# Reshaping a nanobody against a Kitasatospora DUF7674 protein

The surface in question, on a DUF7674 family protein from Kitasatospora, is built mostly of helices with a few adjoining loop residues. It mixes acidic and other polar side chains with aliphatic and aromatic ones.

Target sequence: MSRPDWVERLFSVDPILGEDDADLGITLLLARIGTNFSSNIHSIPRESQREILGIAEEVLESGDEEEKAAIATGFLEEILKAWDEGFDLKSLWEFVGPRSRSFCLDWNEFSGVASPEWMHQGQ

Starting nanobody: EVQLVESGGGLVQAGGSLRLSCAASGSTFKIIGVGWYRQAPGKQRVVVASIFGDGFADYSNSVKGRFTISRDNAKNTVYLQMNSLKPEDTAVYYCWLRVGRTLEYWGQGTQVTVSS

Modelled complex:
């Protein structure tokens, strides 16, 4: 099964996000991308950071259920895990779109993590 | 602490089926993700199947259509139904849990051997 076009778009933003692995399901592939993104954030230009999060938001708006799950439970969950371990999500938050923000708040609540005030701003 | 016990491995003929179980015990926290990995002799441990949160089951392409991951929340048990087994499925199979956002637990592994 071929990947949706937005997956290729995502990889094309910056090679540090890695390469497609046809043996992975889409959710785990997006988790790997989330890990590579957060671990290497300082090597990714701010414009590219905005573009990557913009693609995530587009998928949450118009993707099918599997595509939305790949972004939400793959990509965004890995970013939240990185945040728990010290990743500076606050500096990235201005690029995080409204549907992505809503997921982050819901996931914090589901997983028992308090959402700081800055996550609520701009809702 | 969470402890994981795998069972259900063994020797099976090609084309056969096995069902692996992974029982989680100990102090229970919210289980965020569950999965199965396998490691063939001389190879790296690789993902076979996973479920995160209430999301979809995700499979490696090599097992898609043949294996089914499921969980029974009432029993804190994760299953891997393996059908149409091939010799290349021979490996030690490990269950994996993510608890909270940062804690991961691994089972001790159960051997699956598929003879031709």
């Amino acid at each position: 099964m071929s990947r949706p076009d937005w997956v290729e778009r995502l990889f094309s933003v910056d090679p540090i996000l890695g390469e497609d692995d046809a043996d992975l399901g889409i959710t785990l592939l997006l988790a790997r991308i989330g890990t590579n993104f957060s671990s290497n954030i300082h090597s990714i230009p701010r414009e590219s950071q905005r573009e990557i999060l913009g693609i995530a938001e587009e998928v949450l708006e118009s993707g099918d259920e599997e595509e939305k799950a790949a972004i939400a439970t793959g990509f965004l969950e890995e970013i939240l895990k990185a945040w728990d371990e010290g990743f500076d999500l606050k500096s990235l938050w201005e690029f995080v779109g409204p549907r992505s923000r809503s997921f982050c708040l819901d996931w914090n609540e589901f997983s028992g993590v308090a959402s700081p005030e800055w996550m609520h701003q701009g809702q | 602490e969470v402890q994981l016990v795998e069972s259900g491995g063994g020797l099976v003929q090609a084309g056969g089926s096995l069902r692996l179980s992974c029982a989680a015990s100990g102090s229970t926290f919210k289980i965020i993700g569950v999965g199965w990995y396998r490691q063939a002799p001389g190879k790296q441990r690789v993902v076979v199947a996973s479920i995160f949160g209430d999301g979809f089951a995700d499979y490696s392409n090599s097992v898609k259509g043949r294996f089914t991951i499921s969980r029974d929340n009432a029993k804190n048990t994760v299953y891997l139904q393996m059908n149409s087994l091939k010799p290349e499925d021979t490996a030690v199979y490990y269950c994996w849990l993510r608890v909270g956002r940062t804690l991961e637990y691994w089972g001790q592994g159960t051997q699956v051997t598929v003879s031709s």

Numbering runs sequentially along each chain and follows no antibody scheme. All structures here are predicted, and the binding outcomes are computed from them, not measured. Each step makes replacements in the parent, the best design so far.

## F56L/Y59D

What does F56L/Y59D mean for binding to the target?

Reduced binding is predicted. The binder's CDR2 gives up two aromatic rings for a leucine and an acid. Neither the starting design nor this variant can be placed reliably on the target, so contacts cannot explain the decline. The start remains the parent.

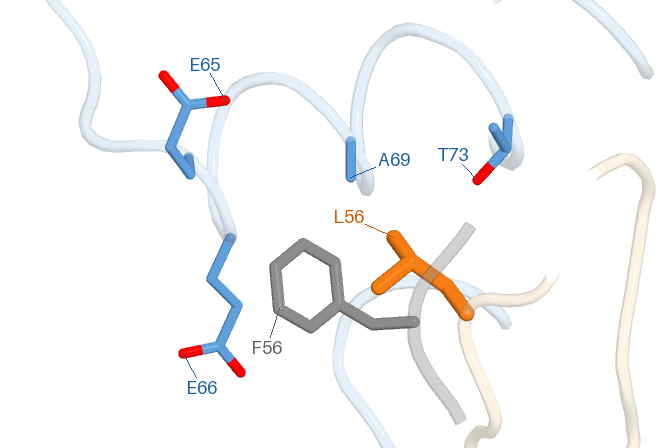
F56L, with the old side chain in gray, the new one in orange, and target residues E65, E66, A69 and T73 in blue. These views use one predicted model apiece and draw its polar contacts as dashes; only those that persist from model to model count as bonds in the text.

## I32F/D58Q/R101L

If we introduce I32F/D58Q/R101L, should we expect the binder to improve?

No, expect a decline. CDR1 gains a ring, CDR2 loses a negative charge and CDR3 loses a positive one. The binding geometry stays uncertain, and none of the replacements is kept.

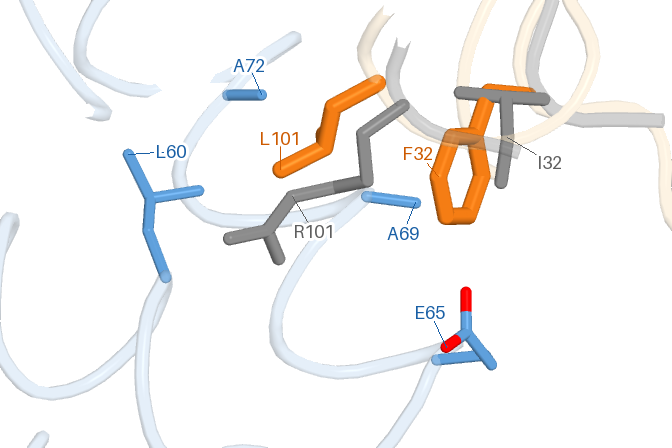
R101L and I32F with target L60, E65, A69 and A72, the old binder superimposed on the new pose.

## F56R/Y59Q/R101T

What happens when the binder carries F56R/Y59Q/R101T?

Binding is predicted to deteriorate. Two CDR2 aromatics become polar, and a short threonine replaces a long arginine in CDR3. With no dependable model of the complex, the cause is unclear. The parent stands.

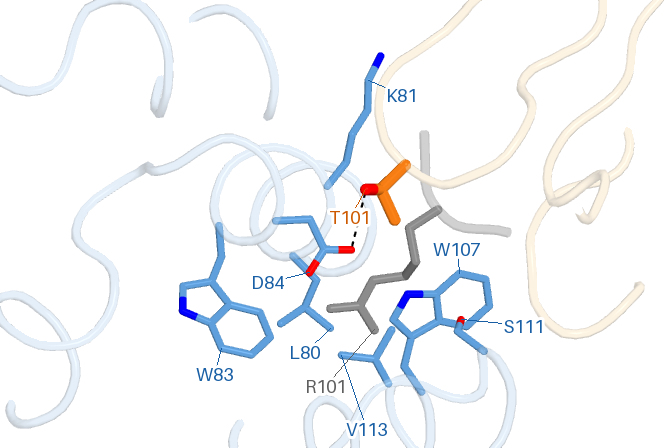
R101T with target residues including K81, D84, W107 and S111.

## S50D/F56L

What is the binding outcome of S50D/F56L?

A predicted reduction, so the pair is dropped. CDR2 gains an acid and loses a ring, and the binder's placement remains unsettled. F56L has now appeared in two losing variants, but never alone, so it cannot take the blame.

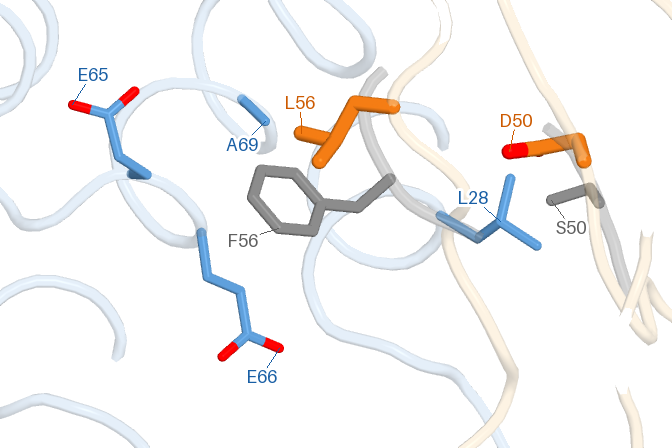
F56L and S50D with target L28, E65, E66 and A69.

## F52Y/Y59M

Should F52Y/Y59M be considered a gain-of-binding variant?

No, it is predicted to lose binding and is set aside. One CDR2 ring gains a hydroxyl, while another gives way to flexible methionine. The modelled complex is too uncertain to show which matters.

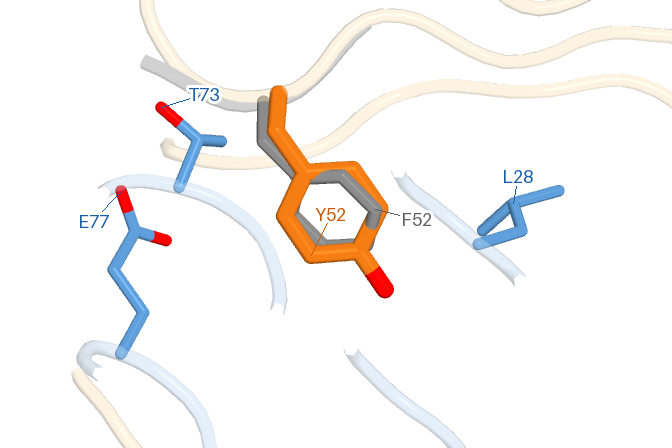
F52Y with target L28, T73 and E77.

## K30Y/S50E/D58L

Does K30Y/S50E/D58L strengthen the binder's hold on the target?

No, computed binding gets weaker. A CDR1 lysine turns aromatic, and CDR2 in effect moves a negative charge from position 58 to 50. No trustworthy contacts account for the result, and the parent is unchanged.

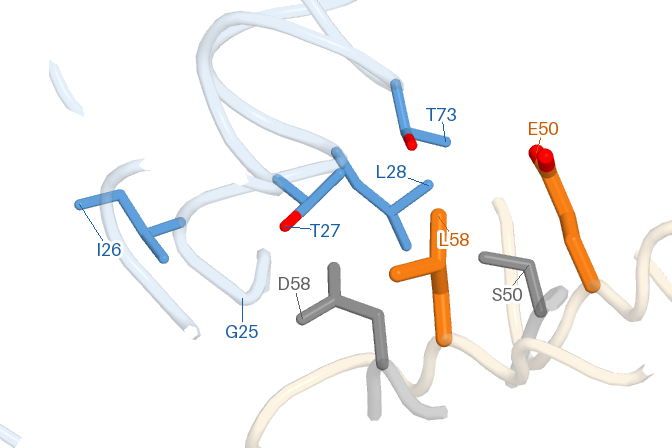
D58L and S50E with target G25, I26, T27, L28 and T73.

## F56Y/E104L

What is the consequence of F56Y/E104L for binding?

Predicted binding is reduced. The CDR2 ring keeps its bulk and gains a hydroxyl, while a CDR3 acid becomes hydrophobic. The variant finds no convincing position on the target and is discarded.

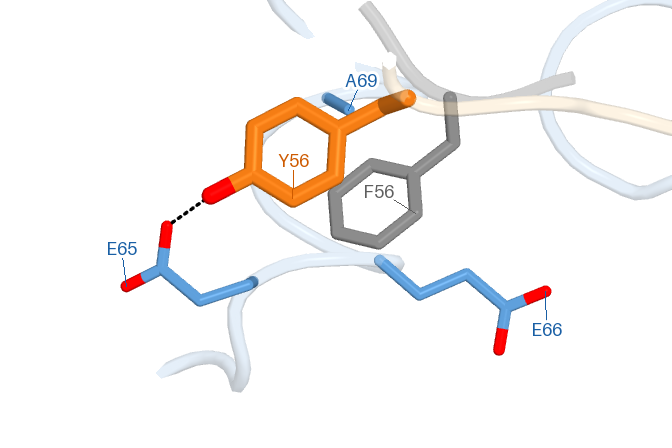
F56Y with target E65, E66 and A69.

## G53D/R98W

Should we expect G53D/R98W to improve the binder?

No, a decline is expected. An acid replaces a flexible glycine in CDR2, and bulky tryptophan replaces a charged arginine in CDR3. Their partners on the target cannot be identified with confidence, and neither replacement is retained.

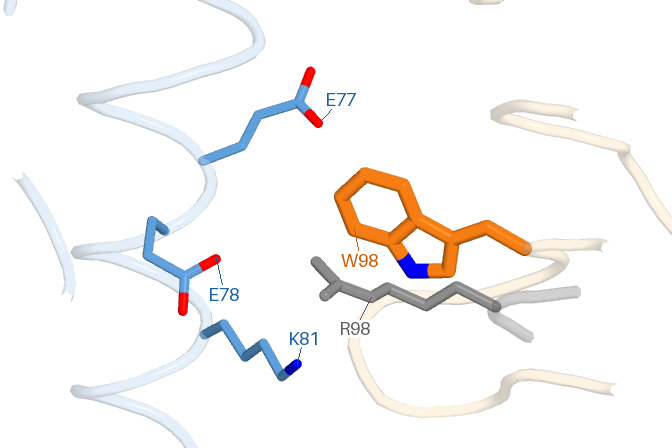
R98W with target E77, E78 and K81.

## R98P/R101N

What happens to binding with R98P/R101N?

It deteriorates in the prediction. CDR3 loses two positive charges, which might matter against an acidic target, and proline restricts its backbone. Without a reliable complex this is conjecture. The parent stays.

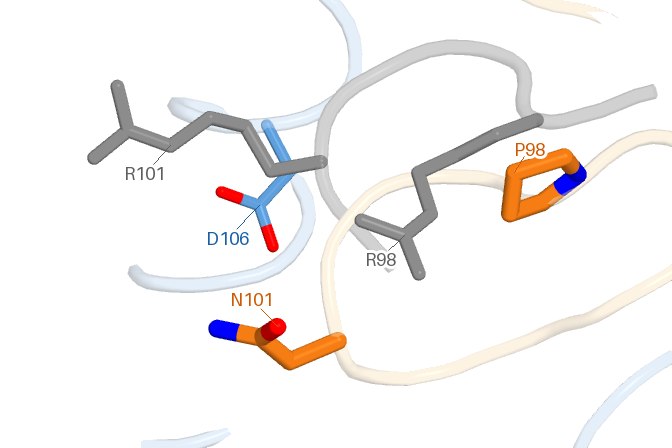
R101N and R98P with target D106, the old binder superimposed on the new pose.

## F56D/R98T

How does binding come out with F56D/R98T?

The computed outcome is a reduction. An acid added to CDR2 and an arginine removed from CDR3 both make the binder more negative. Repulsion is conceivable, but the placement is too doubtful to tell. The starting design is still the parent.

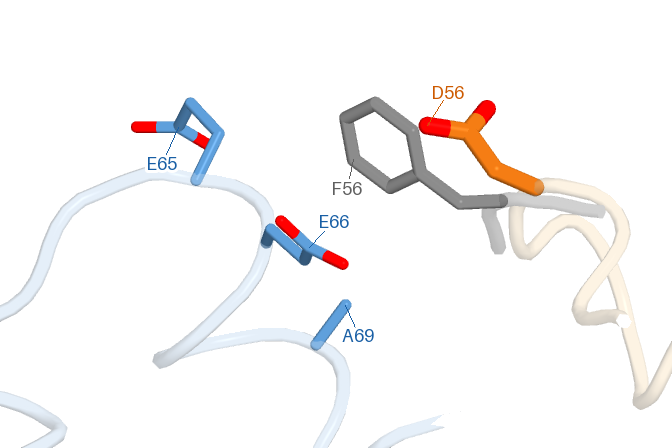
F56D with target E65, E66 and A69.

## D54S/T102I

Does D54S/T102I count as a gain-of-binding variant?

Yes, it is predicted to gain binding and becomes the parent. The binder now takes up a well-defined position. In CDR2, S54 hydrogen-bonds to target T73, and in CDR3, I102 rests against target D84 and E85.

Serine may suit this acidic surface because it offers a hydrogen bond without aspartate's negative charge, while isoleucine can cover the carbon portions of the target's side chains. The replacements arrive together, so neither earns sole credit.

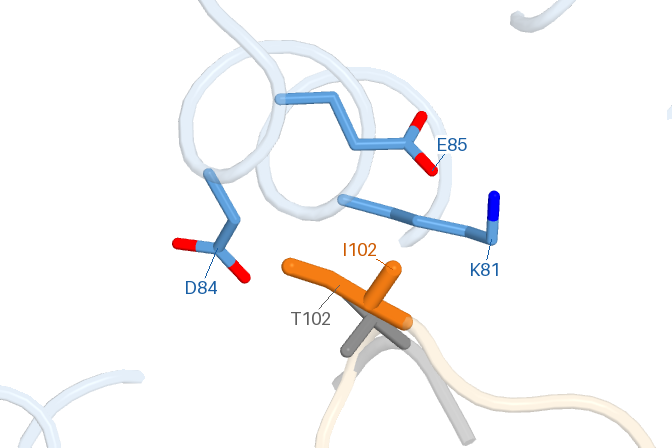
T102I with target K81, D84 and E85.

## F56V

Does F56V tighten the binder's grip on the target?

Yes, modelled binding strengthens, and V56 is carried forward. In the parent, this CDR2 phenylalanine lies against target T27 and A69, whereas valine keeps only the contact with A69.

Since this replacement stands alone, the gain belongs to it. A compact, branched side chain may sit more comfortably against the target helix than a ring does. The earlier losses involving leucine, arginine, tyrosine and aspartate here fit that idea, though each included other changes and lacked a settled placement.

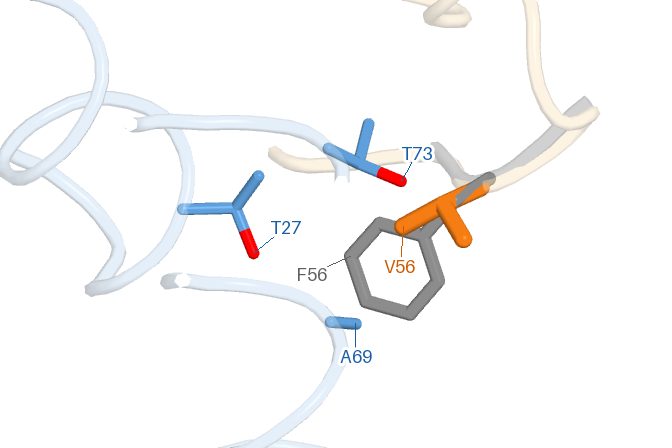
F56V with target T27, A69 and T73.

## K30Q/A57I

What does K30Q/A57I do to binding?

Enhanced binding is predicted, and both replacements are kept. In CDR1, K30 hydrogen-bonds to the backbone of target F110, whereas Q30 only grazes that residue. Position 57 in CDR2 has no lasting contact with the target as either alanine or isoleucine.

These local contacts do not explain the gain. Elsewhere, however, binder V56 comes to rest on target T73, and binder N61 gains a backbone hydrogen bond to target D23. The replacements may therefore act indirectly, by adjusting how the binder sits.

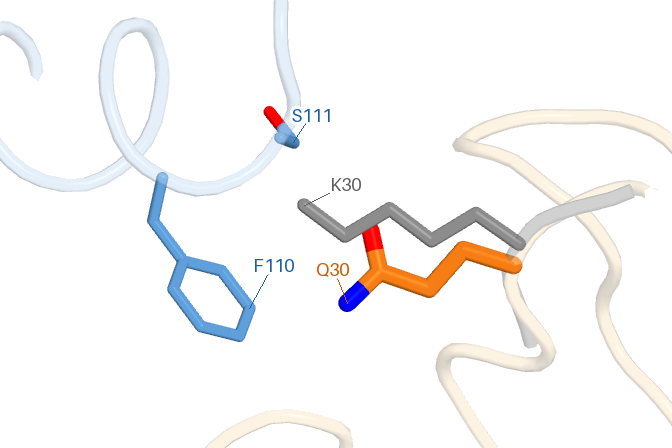
K30Q with target F110 and S111.

## G53Y/V56Y

If we introduce G53Y/V56Y, should the binder improve?

No, expect a large decline, which leaves the parent in place. In the parent's CDR2, G53 lightly brushes target E77, W107 and F110, and V56 leans on target T73. With tyrosine at both positions, the binder no longer docks convincingly.

A likely reason is crowding, since two large rings enter where the loop runs close to the target's helices. Either one, or both, could be responsible.

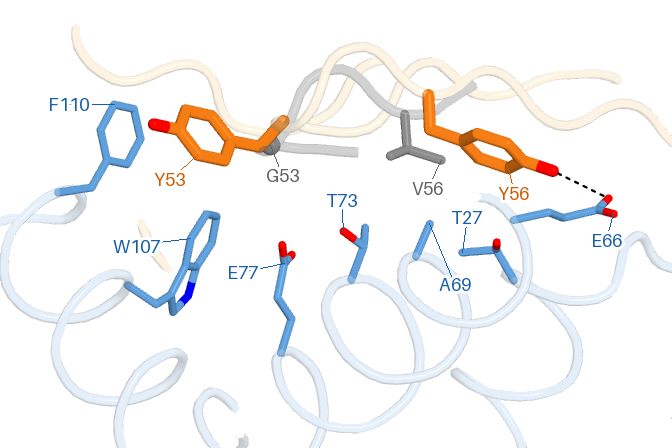
V56Y and G53Y with target residues including A69, T73, E77, W107 and F110.

## F52Y

What happens when the binder carries F52Y on its own?

Predicted binding deteriorates sharply, so F52 stays. This CDR2 phenylalanine nestles against target T27, L28 and T73 in the parent, but the tyrosine variant has no dependable placement.

The only difference is a hydroxyl. The site may lack room for it, or may bury it without a suitable hydrogen-bond partner. The earlier decline with F52Y/Y59M points the same way, and this step isolates the tyrosine.

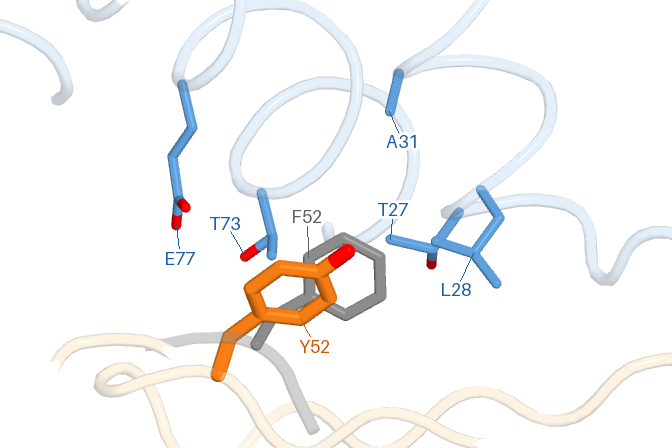
F52Y with target T27, L28, A31, T73 and E77.

## E104D

What is the binding outcome of E104D?

No meaningful shift is predicted, and the parent keeps E104. This CDR3 glutamate lies against target K81 and forms a salt bridge with it. Aspartate has the same charge but is one carbon shorter, and it scarcely reaches the lysine.

Losing the bridge at so little cost suggests that it contributes little, as is common for charge pairs that compete with water.

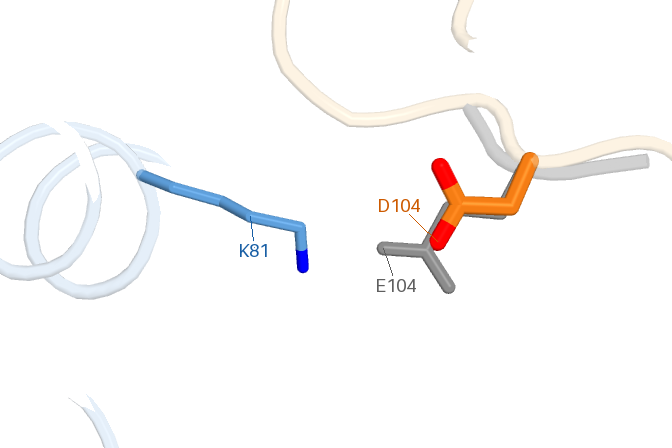
E104D with target K81.

## T28I/I32H

Should T28I/I32H be considered a gain-of-binding variant?

Yes, computed binding improves, and this becomes the parent. Both positions are in CDR1. Binder residue 28 has no persistent target contact before or after. I32 touches target W107, and H32 keeps that contact while also reaching target S111. Meanwhile, binder R101 loses its hydrogen bond to S111.

Histidine's flat, polar ring plausibly suits a patch shared by a tryptophan and a serine, although an indirect contribution from T28I cannot be excluded.

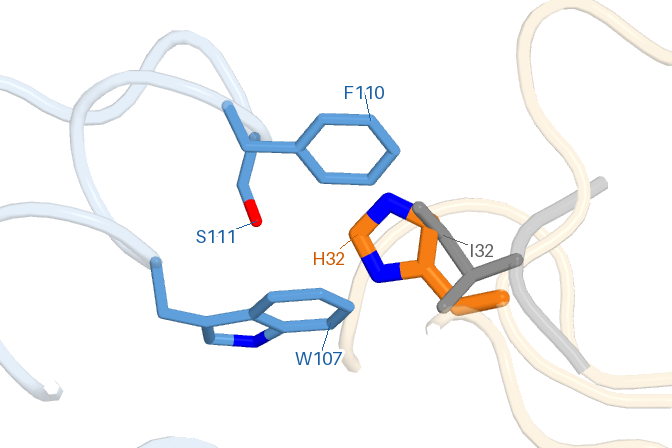
I32H with target W107, F110 and S111.

## F29T/V34M/G53A

Does F29T/V34M/G53A strengthen how the binder holds the target?

Yes, stronger binding is predicted, and all three are kept. CDR1 positions 29 and 34 make no sustained target contact in either form. In CDR2, G53 only skims target W107 and F110, whereas A53 settles against F110. Binder Q30 now presses on that residue too.

In exchange, binder F52 loses contact with target T27, and binder D58 loses its hydrogen bonds to the backbone of target I26 and L28. Alanine's methyl may fill a small nonpolar gap that would suit neither aspartate nor tyrosine, but the CDR1 replacements could also help by reshaping their loop.

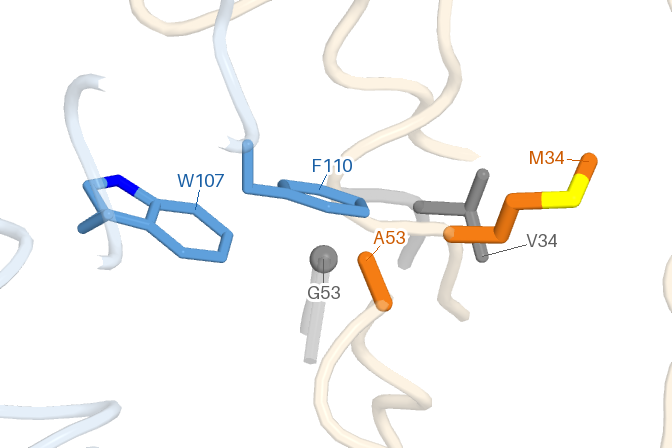
G53A and V34M with target W107 and F110.

## The resulting design

Which design is best overall?

The one combining T28I/F29T/K30Q/I32H/V34M/G53A/D54S/F56V/A57I/T102I. It is predicted to bind far better than the start, with a confidently modelled interface.

Final sequence: EVQLVESGGGLVQAGGSLRLSCAASGSITQIHGMGWYRQAPGKQRVVVASIFASGVIDYSNSVKGRFTISRDNAKNTVYLQMNSLKPEDTAVYYCWLRVGRILEYWGQGTQVTVSS

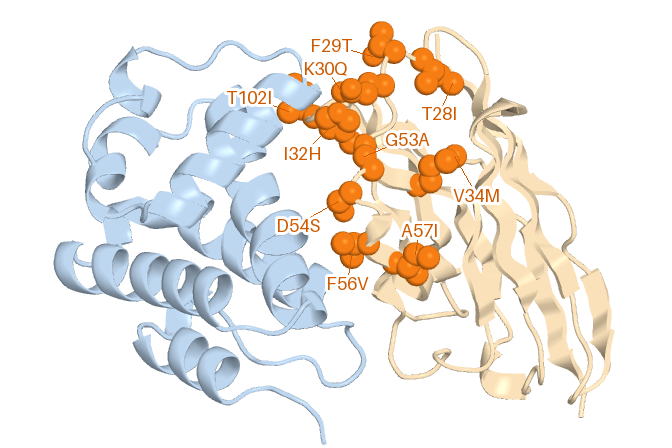
The whole final complex, with the target in pale blue, the binder in pale orange and the side chains that differ from the start as orange spheres.

## What does this target want from a binder?

In CDR2, the predictions favor an unmodified phenylalanine at 52 against target L28 and T73, followed by compact side chains. Alanine at 53 meets target F110, serine at 54 hydrogen-bonds to target T73, and valine at 56 covers target T27, A69 and T73. The evidence is firmest at 52 and 56, where single replacements isolate the effect.

In CDR1, they favor polar side chains that can also lie against aromatic ones: Q30 at target F110, where it hydrogen-bonds to the backbone in the final model, and H32 at target W107 and S111. In CDR3, the favored design pairs R98 with target E78, despite the nearby positive charge of target K81, and R101 with target D84. Hydrophobic I102 lies across target K81, D84 and E85.

The modelled interface also extends to the target's A22 to L28 stretch. Binder D58 and framework V47 meet target L28, while framework S60, N61 and S62 gather around target D23. Those framework positions are never varied, so their preferences are unknown.

The predictions argue against a hydroxyl on the ring at binder position 52 and against large rings at 53 and 56 together. More tentatively, they discourage removing the CDR3 arginines, a change seen only alongside others in poorly placed designs. The salt bridge from binder E104 appears dispensable, so the predictions put more weight on a close fit around CDR2 than on that charge pair.